# Editing a minibinder against a cupin domain-containing protein

The target is a cupin domain-containing protein from an unclassified Sporosarcina.

Target sequence, possibly one domain of the protein: MEKKSLLDYQEFDEKRFTKKNIYTKADSVAFVLNFFPGQEMPAHKHPGMNLTALAIQGNGVFTIDDQETTIMKDELIHCNGNLMIAFKNTSSEKTSIYVILNKADE

Starting binder sequence: GLTKEEFDKMVKEAEKNPDNIGNLIRSLEELYDETDAKIKELKEKGKKFSEKKYKKKKKILFDLHFGFYKADSDEEQLKVIKEHFEKYEELN

Structure prediction before any mutation:
């Protein structure tokens, strides 16, 4: 059994967003993304994976294959990792997103 | 496709400036997509031997991307990329 506090992974940097790995397993990886206001993660893919993202603090906008959706604290997005995904902290507060990447089913 | 020469050049650029890792990983995302499309084409054409070969290539590329997201540093990201691309090349 492993028990972790997400607060230990909420580390912010003035120059760019941060990614703090929590654990890595054979079929999954979990991490926290941390954004000061205005910071963003550029568009990219997670080929062959499924993505689950939970806003644990703050809010912002995901862009998924050109479709924008806001995410607020306690809201969760689950999507196919083959889609292009980007995020921007459009708010005036610190935002943290808990992410799990899993190998997609065959 | 991405040739070994093109790959080696992009790795050198990423080693000089880690901001270039994004260009490298995006090219590998494209290679994954091309490999997947080729599998579907070969399956439709009934070319089972070639289809199986490309499925192995796709698995190596998946492991590359998965390892990329597991990595904790730019250096480890590049190490994962280089190790897996070598395996990918061995299937050519």

All structures here are predictions, and each effect on binding is read from how the modelled interface scores rather than from an experiment.

## Mutant 1: K70F

The starting binder is our first reference. Its Lys70, in helix 3, lies against target Thr24 and Val29 and hydrogen-bonds to the Lys25 backbone, while its own backbone bonds to target Asn21.

With phenylalanine here, the mutant scores far below the reference. It cannot be placed reliably on the target, so there are no new contacts to read. A likely cause is that the ring cannot donate a hydrogen bond as lysine's amino group does.

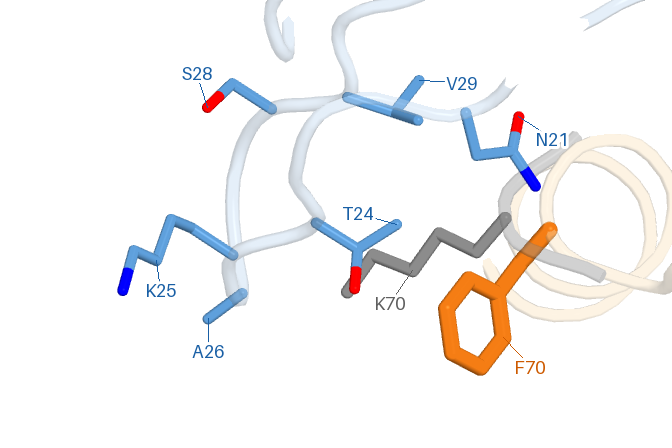
K70F, with the old side chain in gray, the new one in orange, and target residues including Asn21, Thr24 and Lys25 in blue. Only one of the repeated predictions is pictured each time, with dashes for its possible hydrogen bonds; only those that persist from model to model count as bonds in the text.

## Mutant 2: F66Q

One turn earlier in helix 3, binder Phe66 rests on target Ala26, Asp27, Ser28 and Met49.

Glutamine is far inferior by the score, and the prediction settles on no trustworthy arrangement. This patch probably needs nonpolar cover, since burying an amide costs it its hydrogen bonds to water.

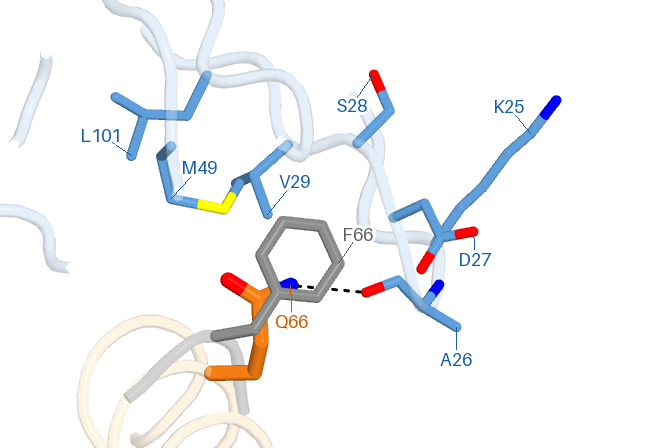
F66Q beside target Ala26, Asp27, Ser28 and Met49.

## Mutant 3: D33K

This edit reverses the charge of binder Asp33, which forms a salt bridge from helix 2 to target Lys45.

The result scores below the reference. The new lysine sits near target Lys45, so an attraction has presumably become a repulsion.

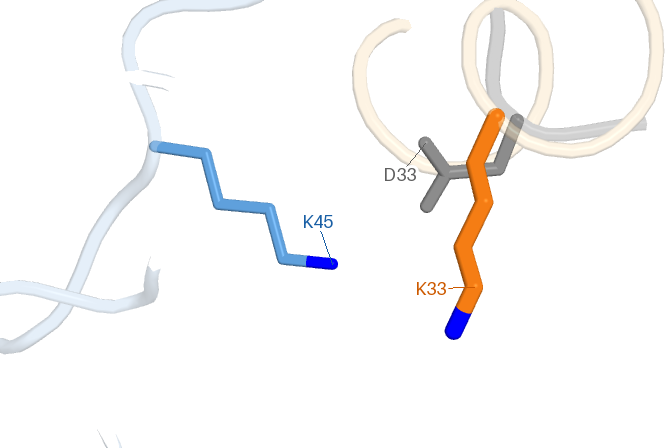
D33K and target Lys45.

## Mutant 4: D33A+K70N+A71G

Binder Asp33 pairs with target Lys45, and binder Lys70 meets target Asn21, Thr24, Lys25 and Val29. Ala71, in the following binder loop, only grazes target Lys19 and Asn21.

The combination falls far below the reference in score and yields no dependable complex. Alanine cannot form the salt bridge, asparagine lacks lysine's reach, and glycine may loosen the loop, but their shares in the loss cannot be separated.

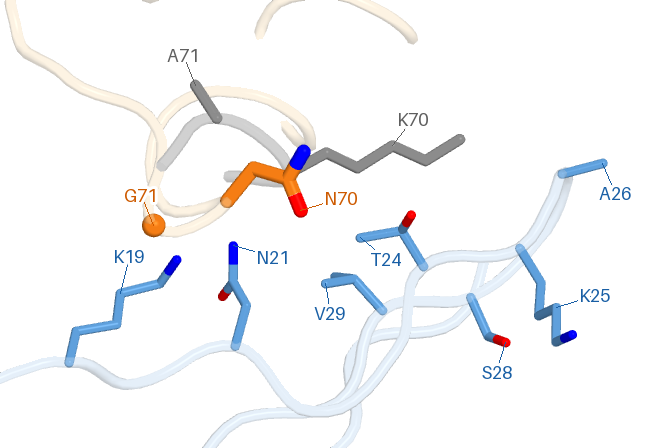
K70N and A71G, laid onto the reference's pose, near target Lys19, Asn21, Thr24 and Lys25.

## Mutant 5: H65L+Y69R+K70R

All three edits lie in helix 3. Binder His65 touches target Pro47. Binder Tyr69 leans on target His44, His46 and Leu101, hydrogen-bonds to the Lys45 backbone, and uses its own backbone to bond to Lys19. Binder Lys70 reaches the backbone of target Lys25.

By the score this mutant is far inferior, and its placement is uncertain. Arginine at 69 may be unwelcome near target Lys19, although either other edit could also be responsible.

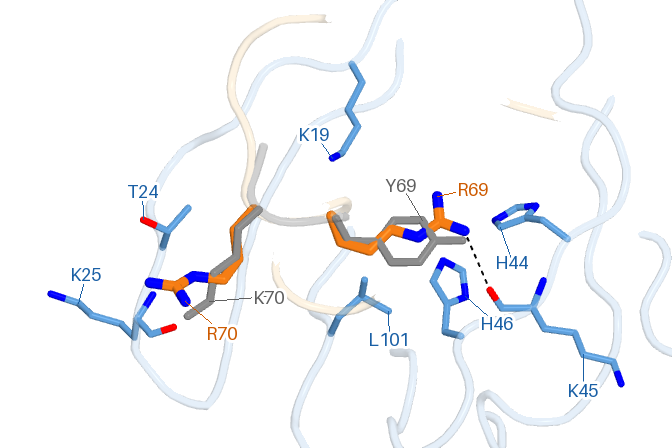
Y69R and K70R among target Lys19, Thr24, Lys25, His44 and His46.

## Mutant 6: E29Q+Y32W

In helix 2, binder Glu29 lies along target Lys45 and hydrogen-bonds to its backbone, while binder Tyr32 covers target Pro47.

The pair scores about level with the reference and is not kept. Gln29 preserves the contacts with target Lys45 and adds Pro47, and Trp32 spans target Pro47 and Gly48. The hydrogen bond apparently needs no charge, and the extra contact brings no net gain.

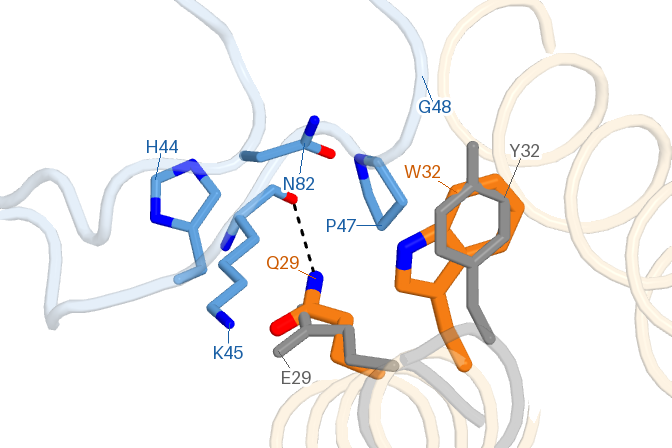
E29Q+Y32W next to target Lys45, Pro47 and Gly48.

## Mutant 7: D33K+K70R

The charge reversal at binder Asp33, partner of target Lys45, returns with a conservative edit to binder Lys70, which bonds to the backbone of target Lys25.

This mutant scores far below the reference, with no credible docked position. D33K alone costs less, so arginine seems to add harm of its own. Position 70 may need lysine's slender shape as well as its charge.

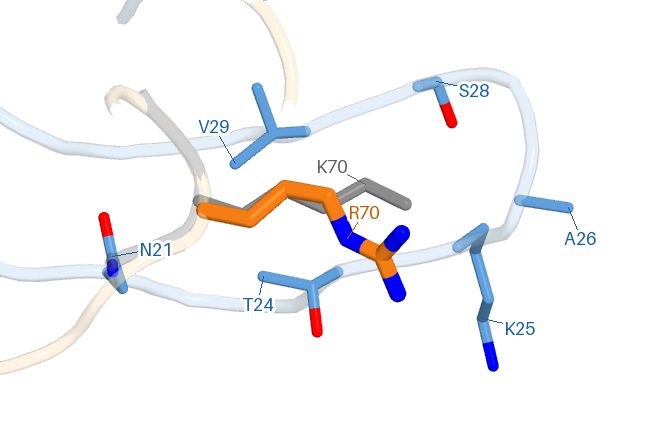
K70R near target Asn21, Thr24, Lys25 and Val29.

## Mutant 8: Y69E

An acid replaces binder Tyr69, whose side chain contacts target His44, His46, Leu101 and the Lys45 backbone, and whose main chain bonds to target Lys19.

The mutant is superior by the score and becomes the reference. Glu69 gives up target His44 and Lys45 but retains His46, Leu101 and the backbone bond to Lys19, with which it now also forms a salt bridge. Binder Ala71 gains a bond from its backbone to target Asn21. The new charge pair plausibly outweighs the lost ring.

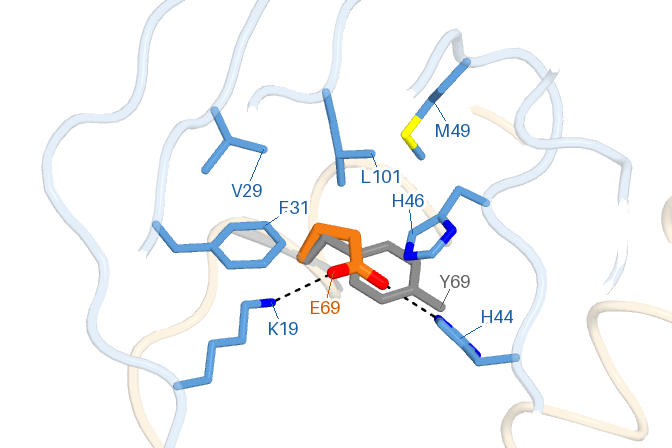
Y69E with target Lys19, His44, His46 and Leu101.

## Mutant 9: E30A+F66M+I81V

Binder Phe66 now touches target Ala26, Asp27, Ser28, Met49 and Lys103. Binder Glu30 in helix 2 and Ile81 in helix 4 have no consistent partner on the target.

Scoring above the reference, this mutant takes its place. Met66 contacts target Asp27, Ser28, Val29 and Met49, while the other two edited residues remain uninvolved. Binder Lys70 adds a bond to the backbone of target Ala26, and binder Glu29 reaches target Pro47.

There are costs: binder Asp63 approaches the similarly charged target Asp27, binder Asp19 loses a salt bridge to target Arg16, and binder Ala71 loses its bond to target Asn21. Flexible, nonpolar methionine may let helix 3 settle better, but its effect is not isolated.

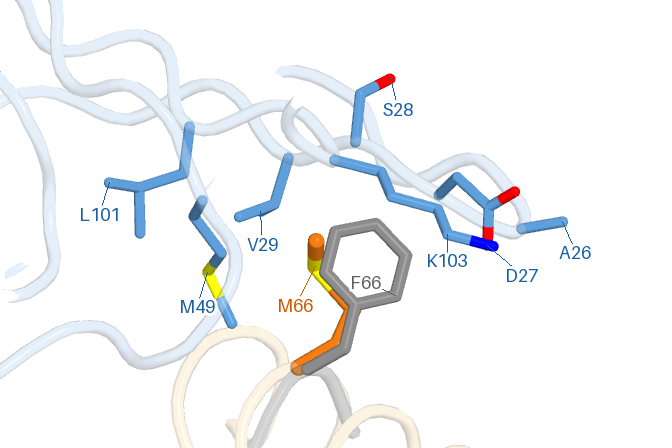
F66M against target Asp27, Ser28, Val29 and Met49.

## Mutant 10: E29K+F62W+E69D

Binder Glu29 contacts target Lys45 and Pro47, and binder Phe62, in helix 3, covers target Gly48, Met49 and Lys103. Binder Glu69 pairs with target Lys19, touches His46 and Leu101, and now hydrogen-bonds to His44.

The score drops far below that of the reference, and no reliable binding mode emerges. Repulsion from target Lys45, an oversized ring at 62 and a shortened acid at 69 are all possible causes.

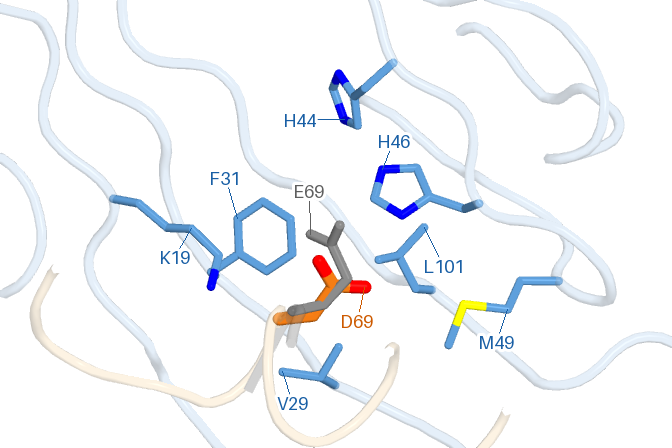
E69D near target Lys19, His44, His46 and Leu101.

## Mutant 11: D72N

Binder Asp72, in the loop after helix 3, hydrogen-bonds to target Asn21.

Changing it to the amide leaves the score essentially unchanged, and the reference stands. Asn72 also bonds to target Asn21, suggesting that a neutral polar group is enough.

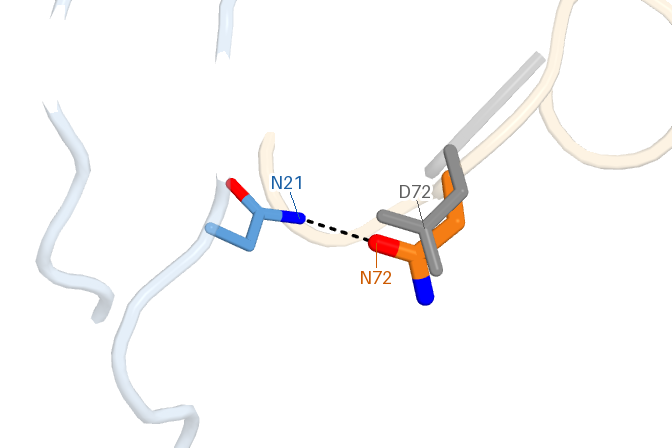
D72N and target Asn21.

## Mutant 12: Y32S

This edit removes the ring of binder Tyr32, which lies over target Pro47.

The mutant scores on a par with the reference and is not adopted. Ser32 still touches target Pro47, and binder Glu29 picks up target His44. With both serine and tryptophan tolerated, size seems to matter little here.

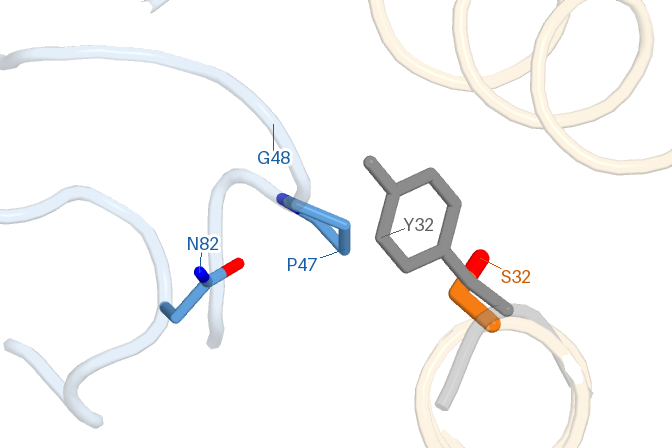
Y32S beside target Pro47, Gly48 and Asn82.

## Mutant 13: K58R+E69S+D72E

Binder Lys58, in helix 3, scarcely reaches target Glu106. Binder Glu69 engages target Lys19, His44, His46 and Leu101, and binder Asp72 bonds to target Asn21.

The score hardly moves, so the reference stays. Ser69 keeps only its backbone bond to target Lys19, and binder Met66 loses target Val29. However, Arg58 forms a salt bridge with target Glu106, and Glu72 both bonds to and rests against target Asn21. These gains may offset the losses, so an unchanged score need not mean that each edit is harmless.

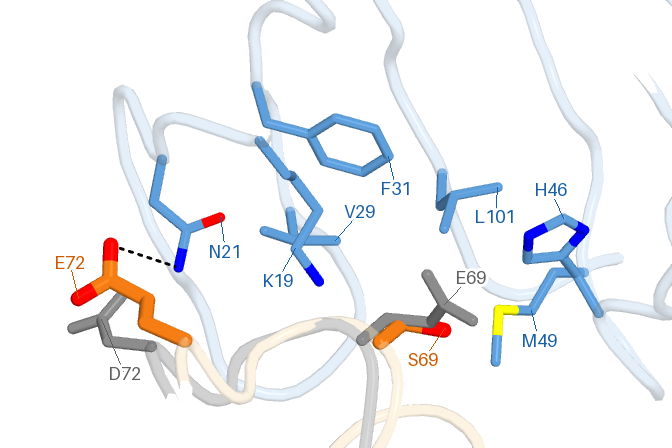
E69S and D72E with target Lys19, Asn21, His46 and Leu101.

## Mutant 14: K70E

Here the charge is reversed at binder Lys70, which crosses target Thr24 and Val29 to bond with the backbones of Lys25 and Ala26.

Glutamate proves far inferior by the score. It keeps target Thr24, Val29 and the main-chain bond to Asn21, but loses the bonds to Lys25 and Ala26. Binder Met66 also leaves target Ser28, and binder Asp63 moves away from target Asp27. The likely problem is that a carboxylate cannot donate hydrogen bonds to backbone carbonyls.

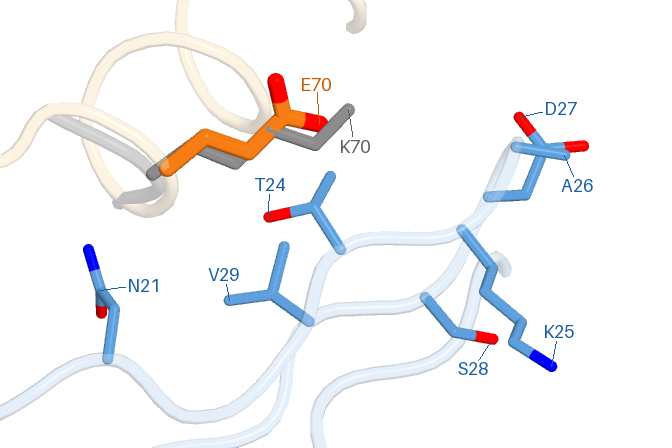
K70E facing target Thr24, Lys25, Ala26 and Val29.

## Mutant 15: E29I+D33S

Both edited residues engage target Lys45: binder Asp33 through a salt bridge, and binder Glu29 through a bond to its backbone. Glu29 also touches target Pro47.

Together the edits score below the reference. Ile29 rests on target His44 and Pro47, while Ser33 only brushes Pro47. Binder His65 shifts from target Pro47 to His46 and Met49, binder Met66 loses target Val29, and binder Glu69 loses its bond to target His44. The missing salt bridge is a reasonable suspect, given D33K, though isoleucine may contribute.

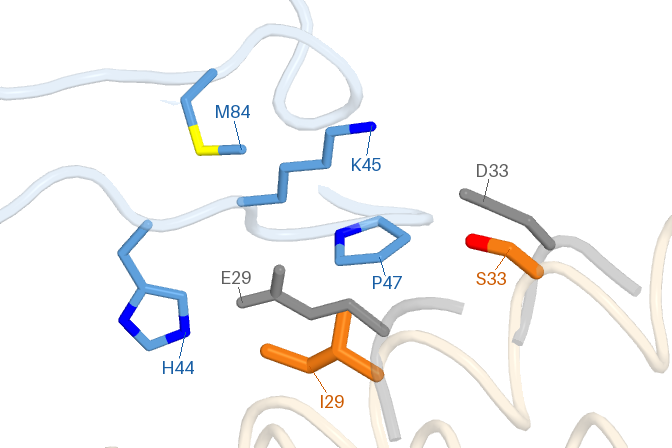
E29I+D33S near target His44, Lys45 and Pro47.

## Mutant 16: K70Y

A ring bearing a hydroxyl replaces binder Lys70, the hydrogen-bond donor to the backbones of target Lys25 and Ala26.

The mutant scores far below the reference. Tyr70 keeps the main-chain bond to target Asn21 and lies against Asn21, Tyr23, Thr24 and Val29, while binder Phe62 gains target Asp27. The bonds to target Lys25 and Ala26 are gone, and broader packing apparently cannot replace them.

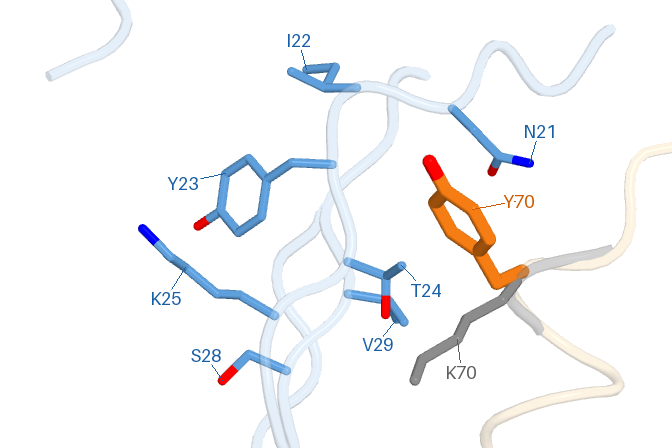
K70Y alongside target Asn21, Tyr23, Thr24 and Val29.

## Mutant 17: E29S+L78I

Binder Glu29 touches target Lys45 and Pro47 and bonds to the Lys45 backbone. Binder Leu78, in helix 4, makes no lasting contact with the target.

By the score the pair is superior, and it becomes the reference. Ser29 merely touches target Lys45, and Ile78 stays out of the interface. Binder Arg26, however, now hydrogen-bonds to the backbone of target Ala43 and lies against His44 and Met84. Removing a long acid one turn away may free this arginine to reach the target, although a contribution from L78I cannot be excluded.

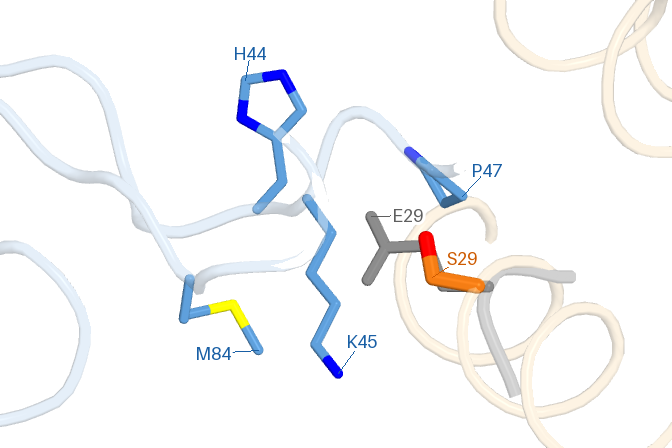
E29S with target His44, Lys45, Pro47 and Met84.

## Mutant 18: M66H

In the current reference, binder Met66 nestles against target Asp27, Ser28 and Met49.

Histidine puts the score far below the reference. It bonds to the backbones of target Lys25 and Ala26 and touches Ala26 and Ser28, leaving Met49. Binder Lys70 loses its bonds to those same backbones, and binder Asp63 withdraws from target Asp27. Histidine seems to compete for lysine's partners while, like glutamine, providing poor nonpolar cover.

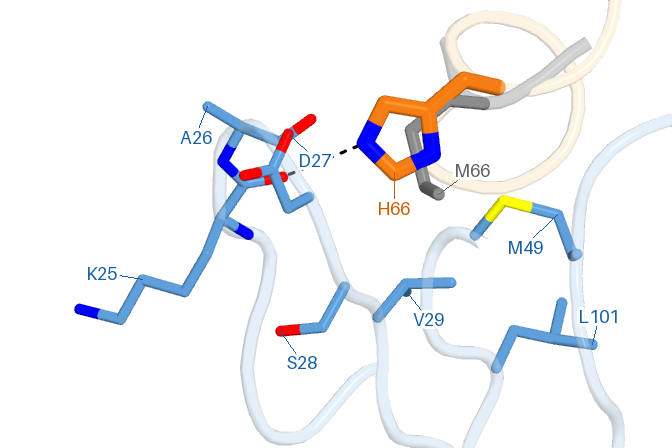
M66H among target Lys25, Ala26, Ser28 and Met49.

## Mutant 19: I25R

Binder Ile25, in helix 2, makes only glancing contact with target His44.

Arginine here is inferior by the score, and the reference is retained. Arg25 lies against target His44, and binder Ser29 and Tyr32 gain target Pro47 and Gly48, respectively. Yet binder Arg26 loses target Ala43, His44 and Met84. The new arginine probably displaces a better-positioned neighbour.

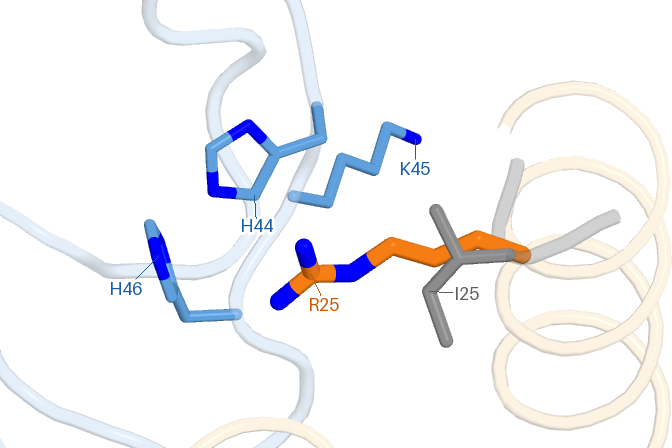
I25R beside target His44, Lys45 and His46.

## What the predictions favor

The best design overall is mutant 17, which carries E29S+E30A+F66M+Y69E+L78I+I81V. It scores far above the starting binder, and its interface is predicted with confidence.

Final binder sequence: GLTKEEFDKMVKEAEKNPDNIGNLIRSLSALYDETDAKIKELKEKGKKFSEKKYKKKKKILFDLHMGFEKADSDEEQIKVVKEHFEKYEELN

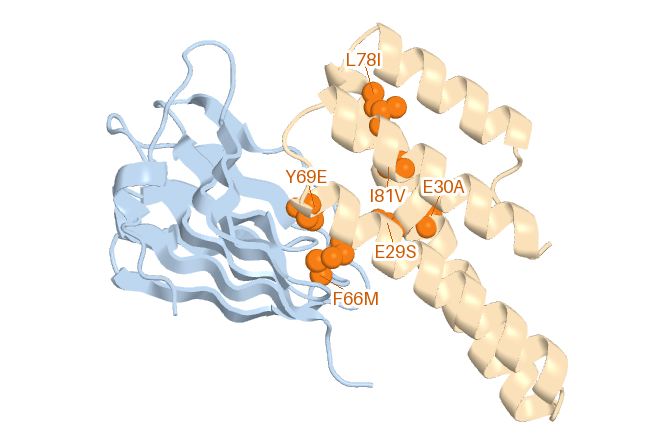
The final complex, with the target in pale blue, the binder in pale orange, and side chains that differ from the start as orange spheres.

Binder helix 3 carries the core of the modelled interface. The predictions most clearly favor lysine at 70, donating hydrogen bonds to the backbones of target Lys25 and Ala26. At 66 they favor a nonpolar side chain against target Met49, either phenylalanine or the final design's methionine. At 69, glutamate paired with target Lys19 is preferred to tyrosine. Binder Phe62 and His65 add packing around target Pro47 to Met49, though neither is edited alone.

On helix 2, the predictions favor aspartate at 33 opposite target Lys45, and probably serine at 29, with Arg26 free to reach target Ala43, His44 and Met84. Binder position 32 accepts large or small side chains, and 72 accepts an acid or an amide for bonding to target Asn21. Binder Asp74 also forms a salt bridge with target Arg16, of untested value.

For predicted binding, avoid replacing binder Lys70, placing a polar side chain at 66, or setting a positive charge at 33. Be wary also of edits that make new contacts by taking them from a well-placed neighbour, as His66 and Arg25 appear to do.